User: The target is a NIF system FeS cluster assembly NifU N-terminal domain-containing protein from Rhodospirillales.

Target sequence: MIDNIYNKDVIRLAANISGLEQIDNACSRISLRSPLCGSSIEVAIVVKDTIITGYSQKITACALGQASASIMANAVKGKSRNNIITVRDQVKVMLNSGVINFEPDWIQLACLLPAREAKARHGAILLPFDAVLKAFGECENN

Starting minibinder: GSSLFEFLKRLYKKFDKTGNPALADFFLLLYLFFLLIDDDDDDDEEEIELILKILKNNFYQHFDSFFRFFRRE

This is the structural model for those sequences.
């Protein structure tokens, strides 16, 4: 049970989380807390021509949230707001129904499928996506 | 039974209920670490090293909360 949720892919992603180096030219820096589970993330992004070109993060979460944040950091550059909305919705579908339908850049998210049974952890898994979308909105509203 | 495993499970449940998932996760990963070491399986070496890396990172992030908890108990 626990071994299934904290599988080798999750542990490897959480142990090797990237995107921790600070960036100086962010158009938005957002702190967000998941009210149900208490996880938090700070993200900073650079957006040019509606595309994310820079990303920095600091996350306080369980290993599932750290793995999610690791995957975000690996794949976020080159993505539009709609790309992030689409993948966030696909994560929600996977966690609620078990259906996996990710684009190649996001396929590592499938390792989080066993977390369906850990509903208290779903907020931590979604937090990087929610934070990026909020940060994106702030960049666009300037 | 093993009082260490039961103690770690109690701490996991306590912090899971209080909405501190990283600290709850610390004790769950510590439980898994000792379980893998007790098994003494050569195939577990990479997983053990990765768990230790996560535990180190999480410990420093939550050191103040962890210390306050044990001072009260």
């Amino acid at each position: 049970m626990i071994d299934n949720i904290y599988n080798k892919d999750v542990i490897r992603l959480a142990a090797n989380i990237s995107g921790l180096e600070q960036i100086d030219n962010a158009c938005s820096r957002i702190s967000l807390r998941s009210p149900l589970c208490g996880s938090s993330i700070e993200v900073a992004i650079v957006v040019k021509d509606t595309i994310i070109t820079g990303y920095s993060q600091k996350i306080t979460a369980c290993a599932l949230g750290q793995a999610s944040a690791s995957i975000m950091a690996n794949a976020v550059k080159g993505k539009s707001r709609n790309n992030i909305i689409t993948v966030r919705d696909q994560v929600k579908v996977m966690l609620n129904s078990g259906v996996i339908n990710f684009e190649p850049d996001w396929i590592q998210l499938a390792c989080l499928l066993p977390a369906r049974e850990a509903k208290a952890r779903h907020g931590a898994i979604l937090l990087p996506f929610d934070a990026v979308l909020k940060a994106f909105g702030e960049c666009e509203n300037n | 039974g093993s009082s260490l495993f039961e103690f770690l499970k109690r701490l996991y449940k306590k912090f899971d209920k209080t909405g501190n998932p990283a600290l709850a996760d610390f004790f769950l990963l510590l439980y898994l670490f000792f379980l893998l070491i007790d098994d003494d399986d050569d195939d577990d070496e990479e997983e053990i090293e990765l768990i230790l890396k996560i535990l180190k990172n999480n410990f420093y992030q939550h050191f103040d909360s962890f210390f306050r908890f044990f001072r009260r108990e």

Model: All structures and binding outcomes here are computational predictions, not measurements, and only experiments could confirm them.

User: What does E46Q do in the binder's third helix?

Model: It ranks lower than the starting design, which stays the reference. The substitution removes a negative charge, but neither version has a reliable pose, so contacts cannot explain the drop.

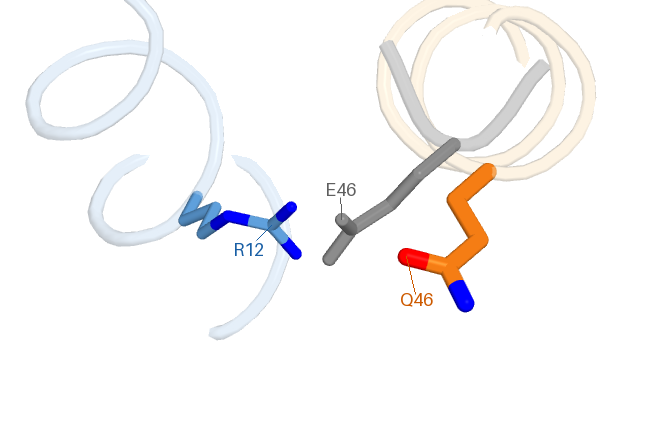
E46Q near target Arg12, with the old side chain gray, the new one orange and target residues blue. Dashes in these pictures mark polar contacts in a single prediction; only those that persist from model to model count as bonds in the text.

User: And D25E, in the second helix?

Model: It is predicted to be tolerated, with no gain, and is not kept. The acid grows by one carbon, and the binder's placement remains uncertain.

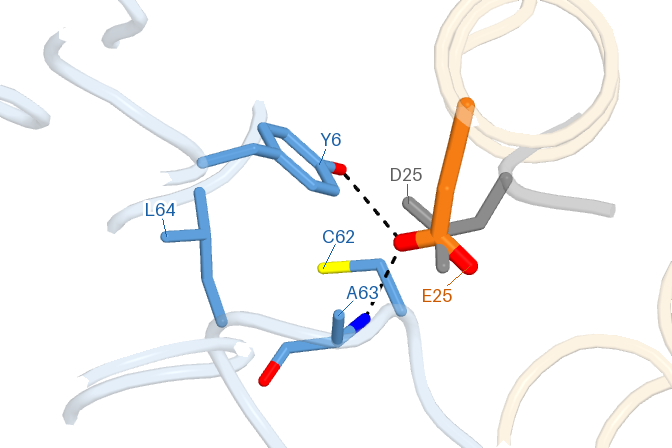
D25E with target Tyr6, Cys62, Ala63 and Leu64.

User: What about D16W, in the first helix?

Model: The calculation disfavors it. Trading a small acid for a bulky aromatic ring yields no dependable pose, leaving the cause unclear.

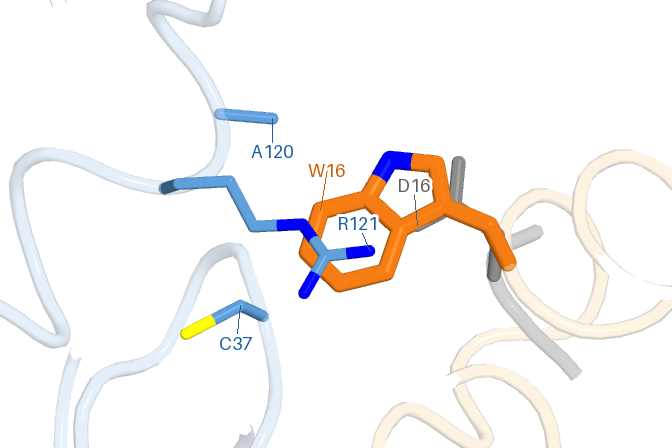
D16W with target Cys37, Ala120 and Arg121.

User: Suppose G19P, in a loop, comes with L28Y, in the second helix?

Model: The pair ranks about level with the reference and is dropped. A stiffer loop and an added aromatic ring still leave the binder without a clear position.

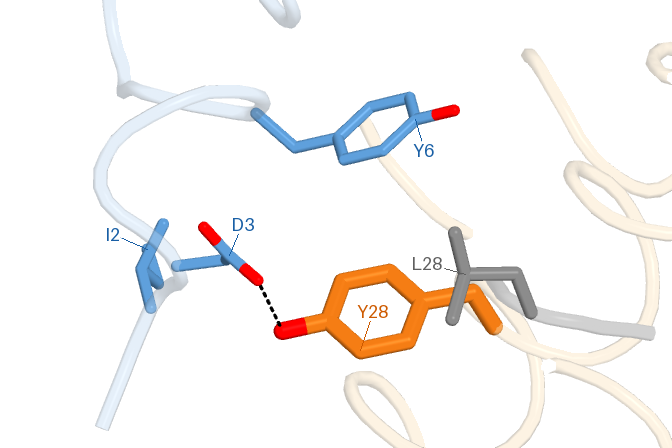
L28Y with target Ile2, Asp3 and Tyr6.

User: How does D16E fare?

Model: It is predicted to strengthen binding and becomes the reference. A credible pose emerges, with binder Glu16 resting against target Ala118 and Arg121 and forming a salt bridge to the arginine. Glutamate's extra length probably lets the charge reach a partner that aspartate cannot.

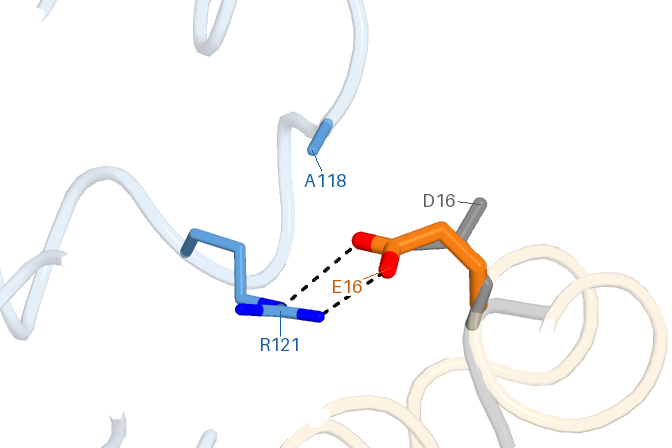
D16E with target Ala118 and Arg121, the old binder superimposed on the new pose.

User: With Glu16 in place, what about L32F in the second helix?

Model: This is a much poorer predicted binder. Binder Leu32 sits against target Ile2 and Tyr6, and with phenylalanine the pose becomes unreliable. The rigid ring may be too large for that space.

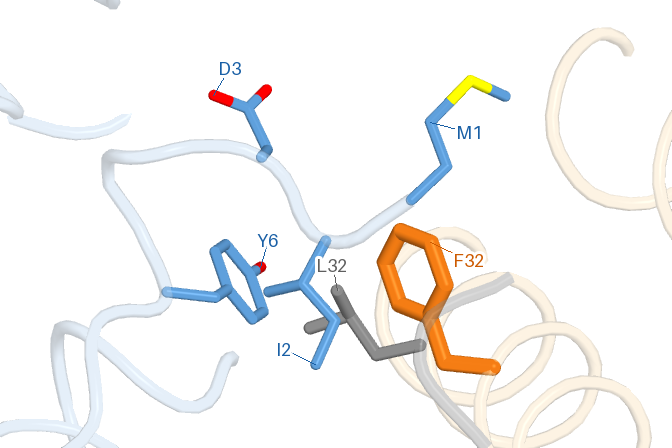
L32F with target Met1, Ile2, Asp3 and Tyr6.

User: And L29D together with K53E?

Model: They are predicted to be very damaging. In the reference, binder Leu29 touches target Tyr6, while Lys53, in the third helix, lies against Ala15 and hydrogen-bonds to its backbone and to Asn16. The variant has no trustworthy pose. Either charging a hydrophobic contact or removing a hydrogen-bond donor could be responsible.

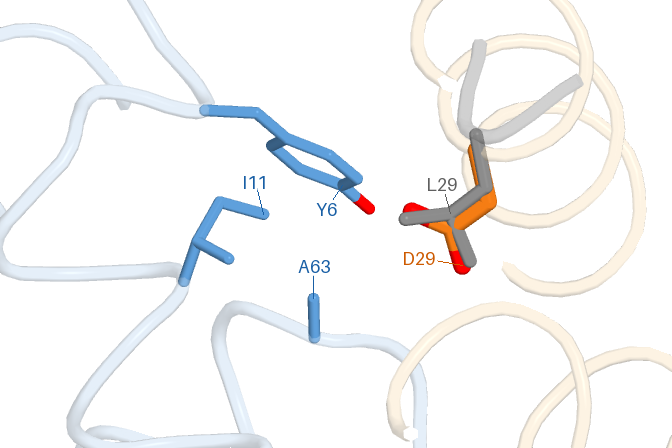
L29D with target Tyr6, Ile11 and Ala63, the variant superimposed on the earlier pose.

User: What happens with E16A and E47K?

Model: The calculation strongly disfavors them. Binder Glu16 forms a salt bridge with target Arg121, and Glu47, in the third helix, forms one with Lys8. Alanine removes one charge, lysine reverses the other, and the pose is no longer credible. Their separate costs are unknown.

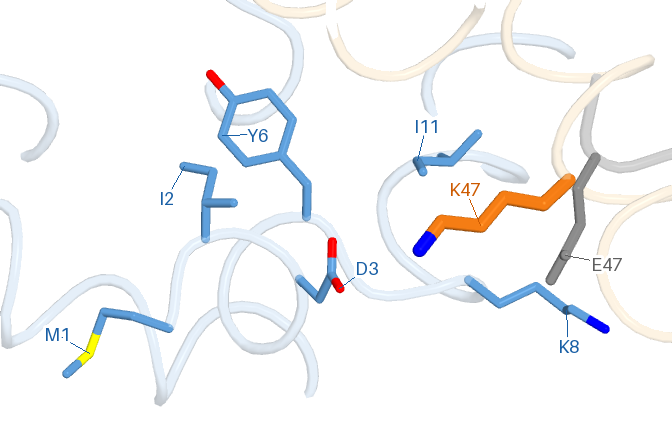
E47K with target Met1, Ile2, Asp3, Tyr6, Lys8 and Ile11.

User: What does A22L do in the second helix?

Model: It ranks far higher and becomes the reference. Binder Ala22 has no consistent contact, whereas leucine reaches Ala61 in a target loop. That hydrophobic contact seems to outweigh the losses elsewhere: Leu32 leaves target Ile2, Glu47 loses its salt bridge to Lys8, and Lys53 its hydrogen bond to the Ala15 backbone.

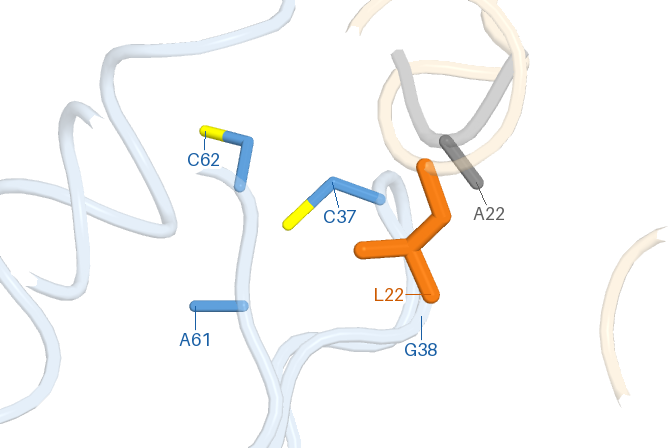
A22L with target Cys37, Gly38, Ala61 and Cys62.

User: Building on Glu16 and Leu22, how about D25V?

Model: It is predicted to weaken binding sharply. Binder Asp25 nestles against target Tyr6 and Cys62, hydrogen-bonding to Tyr6 and the Ala63 backbone. Valine's side chain can make neither bond, which may be why no reliable pose remains.

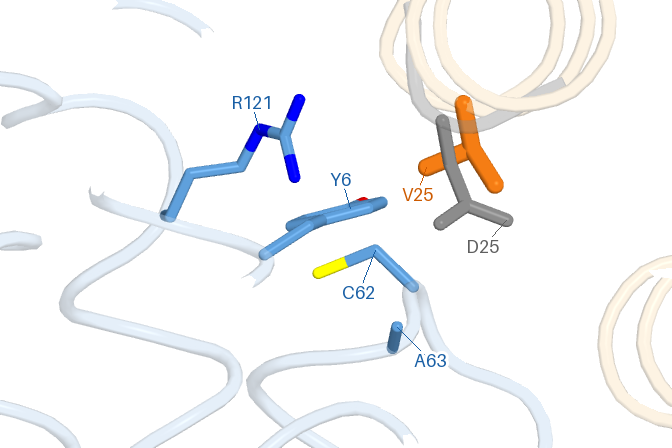
D25V with target Tyr6, Cys62, Ala63 and Arg121, the variant superimposed on the earlier pose.

User: And D25E on this reference?

Model: This time it ranks far lower. Glu25 keeps both hydrogen bonds and also touches target Ala63, but the binder shifts. Its His62 gains contact with target Thr60, while Pro21, Leu22 and Leu28 lose target Cys37, Ala61 and Ile5, respectively. The longer acid apparently holds its bonds at its neighbors' expense. The earlier neutral result came without a settled pose to disturb.

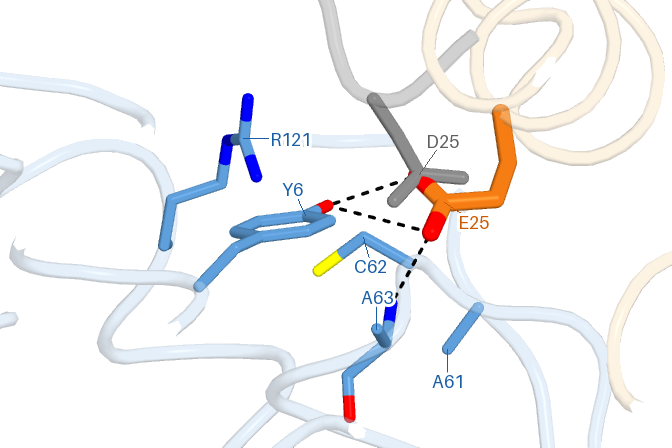
D25E with target Tyr6, Ala61, Cys62, Ala63 and Arg121.

User: What about L22M?

Model: It is predicted to be tolerated, though Leu22 stays. Methionine retains the contact with target Ala61 and adds Cys62. Binder Glu16 gains packing against Arg121 and Lys53 regains its bond to the Ala15 backbone, while Gln61 loses one to the Ala61 backbone. Either sizable hydrophobic side chain seems to suit this spot.

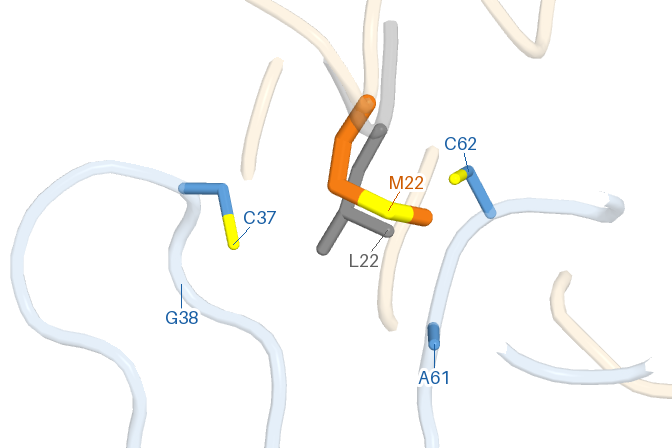
L22M with target Cys37, Gly38, Ala61 and Cys62.

User: How does L22A with L28M compare?

Model: The variant is a far poorer predicted binder. Ala22 no longer reaches target Ala61, and Met28 keeps Tyr6 but trades Ile5 for Ile2. New contacts from binder Pro21 to Arg121 and from Lys53 to the Ala15 backbone do not compensate. Undoing A22L could explain much of the drop, but the effect of L28M alone is unknown.

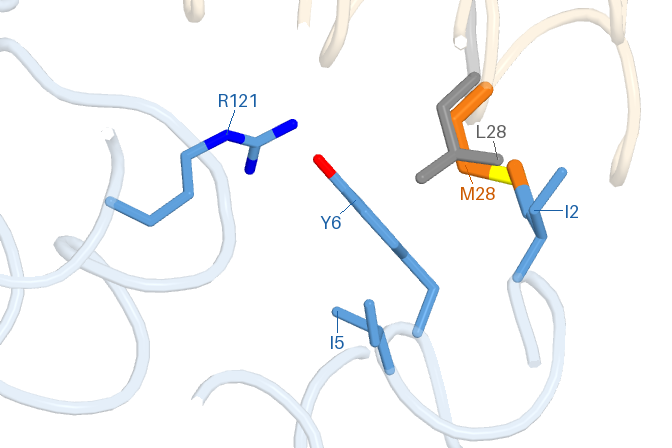
L28M with target Ile2, Ile5, Tyr6 and Arg121.

User: And L22M with L29K?

Model: The pair is heavily disfavored by the calculation. Binder Leu22 and Leu29 touch target Ala61 and Tyr6, respectively, whereas the variant has no dependable pose. Since L22M alone is tolerated, L29K is the likely cause, perhaps because it brings a charge to a hydrophobic contact.

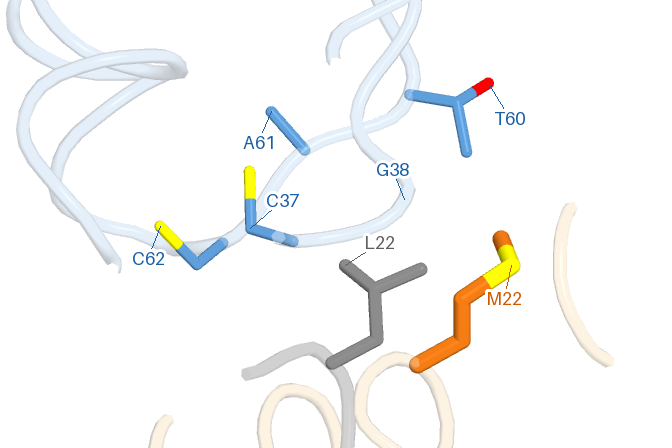
L22M with target Cys37, Gly38, Thr60, Ala61 and Cys62.

User: What does L35V do, further along the second helix?

Model: It ranks about the same and is not kept. Neither side chain consistently touches the target, which probably explains the indifference, although binder Leu32 picks up a contact with target Asp3.

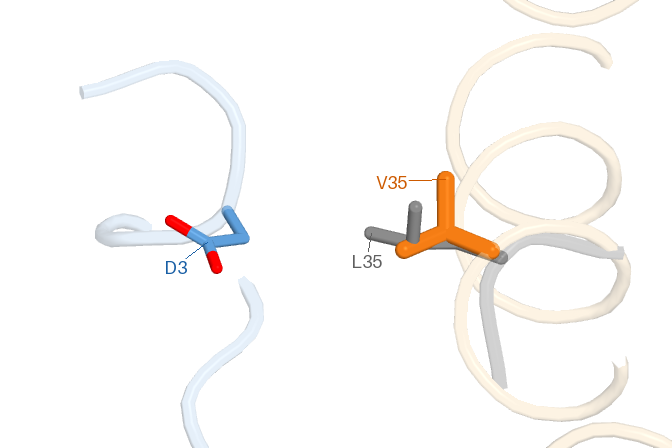
L35V with target Asp3.

User: What about P21I in the second helix with L50D in the third?

Model: The combination is predicted to be advantageous and becomes the reference. Binder Pro21 touches only target Cys37, while isoleucine also reaches Cys62, Ala120 and Arg121. Asp50 preserves leucine's contacts with Ile11, Arg12 and Ala15 on a target helix and adds a salt bridge to Arg12. Broader packing and charge pairing are both plausible contributors, but this step cannot separate them.

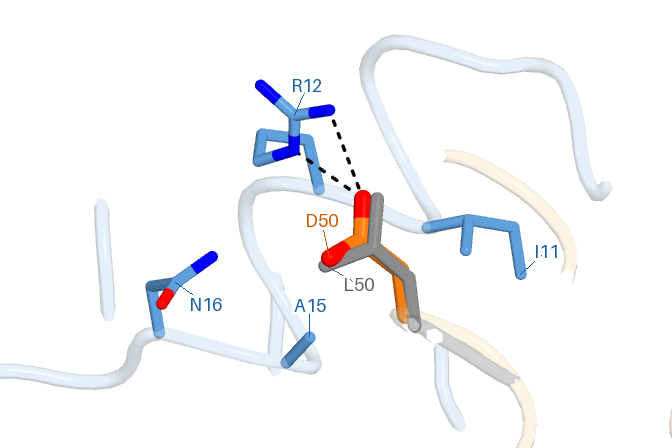
L50D with target Ile11, Arg12, Ala15 and Asn16.

User: Which design is best overall?

Model: The one carrying D16E, P21I, A22L and L50D, which ranks far above the start and has a confidently predicted interface.

Its sequence: GSSLFEFLKRLYKKFEKTGNILLADFFLLLYLFFLLIDDDDDDDEEEIEDILKILKNNFYQHFDSFFRFFRRE

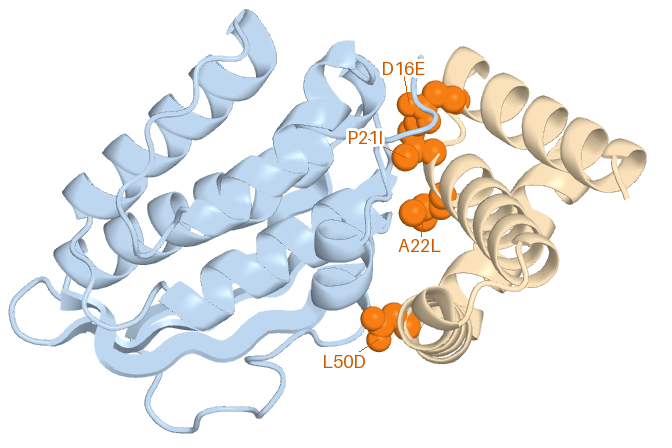
The final complex, with the target pale blue, the binder pale orange and side chains that differ from the start as orange spheres.

User: So what does this target want from a binder?

Model: In the second helix, the predictions favor a short acid among hydrophobic side chains. Asp25 bonds to target Tyr6 and the Ala63 backbone, leucine or methionine at 22 covers Ala61, and Leu28 and Leu29 lie against Tyr6. Ile21 reaches the target's Cys37 and Cys62.

They also favor acids facing the target's arginines: Glu16 for Arg121, and Glu46 and Asp50 for Arg12, although Asp50 and Ile21 are supported only as a pair. In the third helix, Ile51 and Ile54 cover target Ile11, Glu47 touches Lys8 and Lys53 bonds to Asn16. Binder Tyr12 and Asn58 add hydrogen bonds to target Asp3 and Gln66.

The calculations argue against valine or glutamate at binder position 25, alanine at 22, tryptophan at 16, phenylalanine at 32 and glutamine at 46. Less certainly, since the evidence comes from paired substitutions, they discourage a charge at 29 and charge reversals at 47 or 53.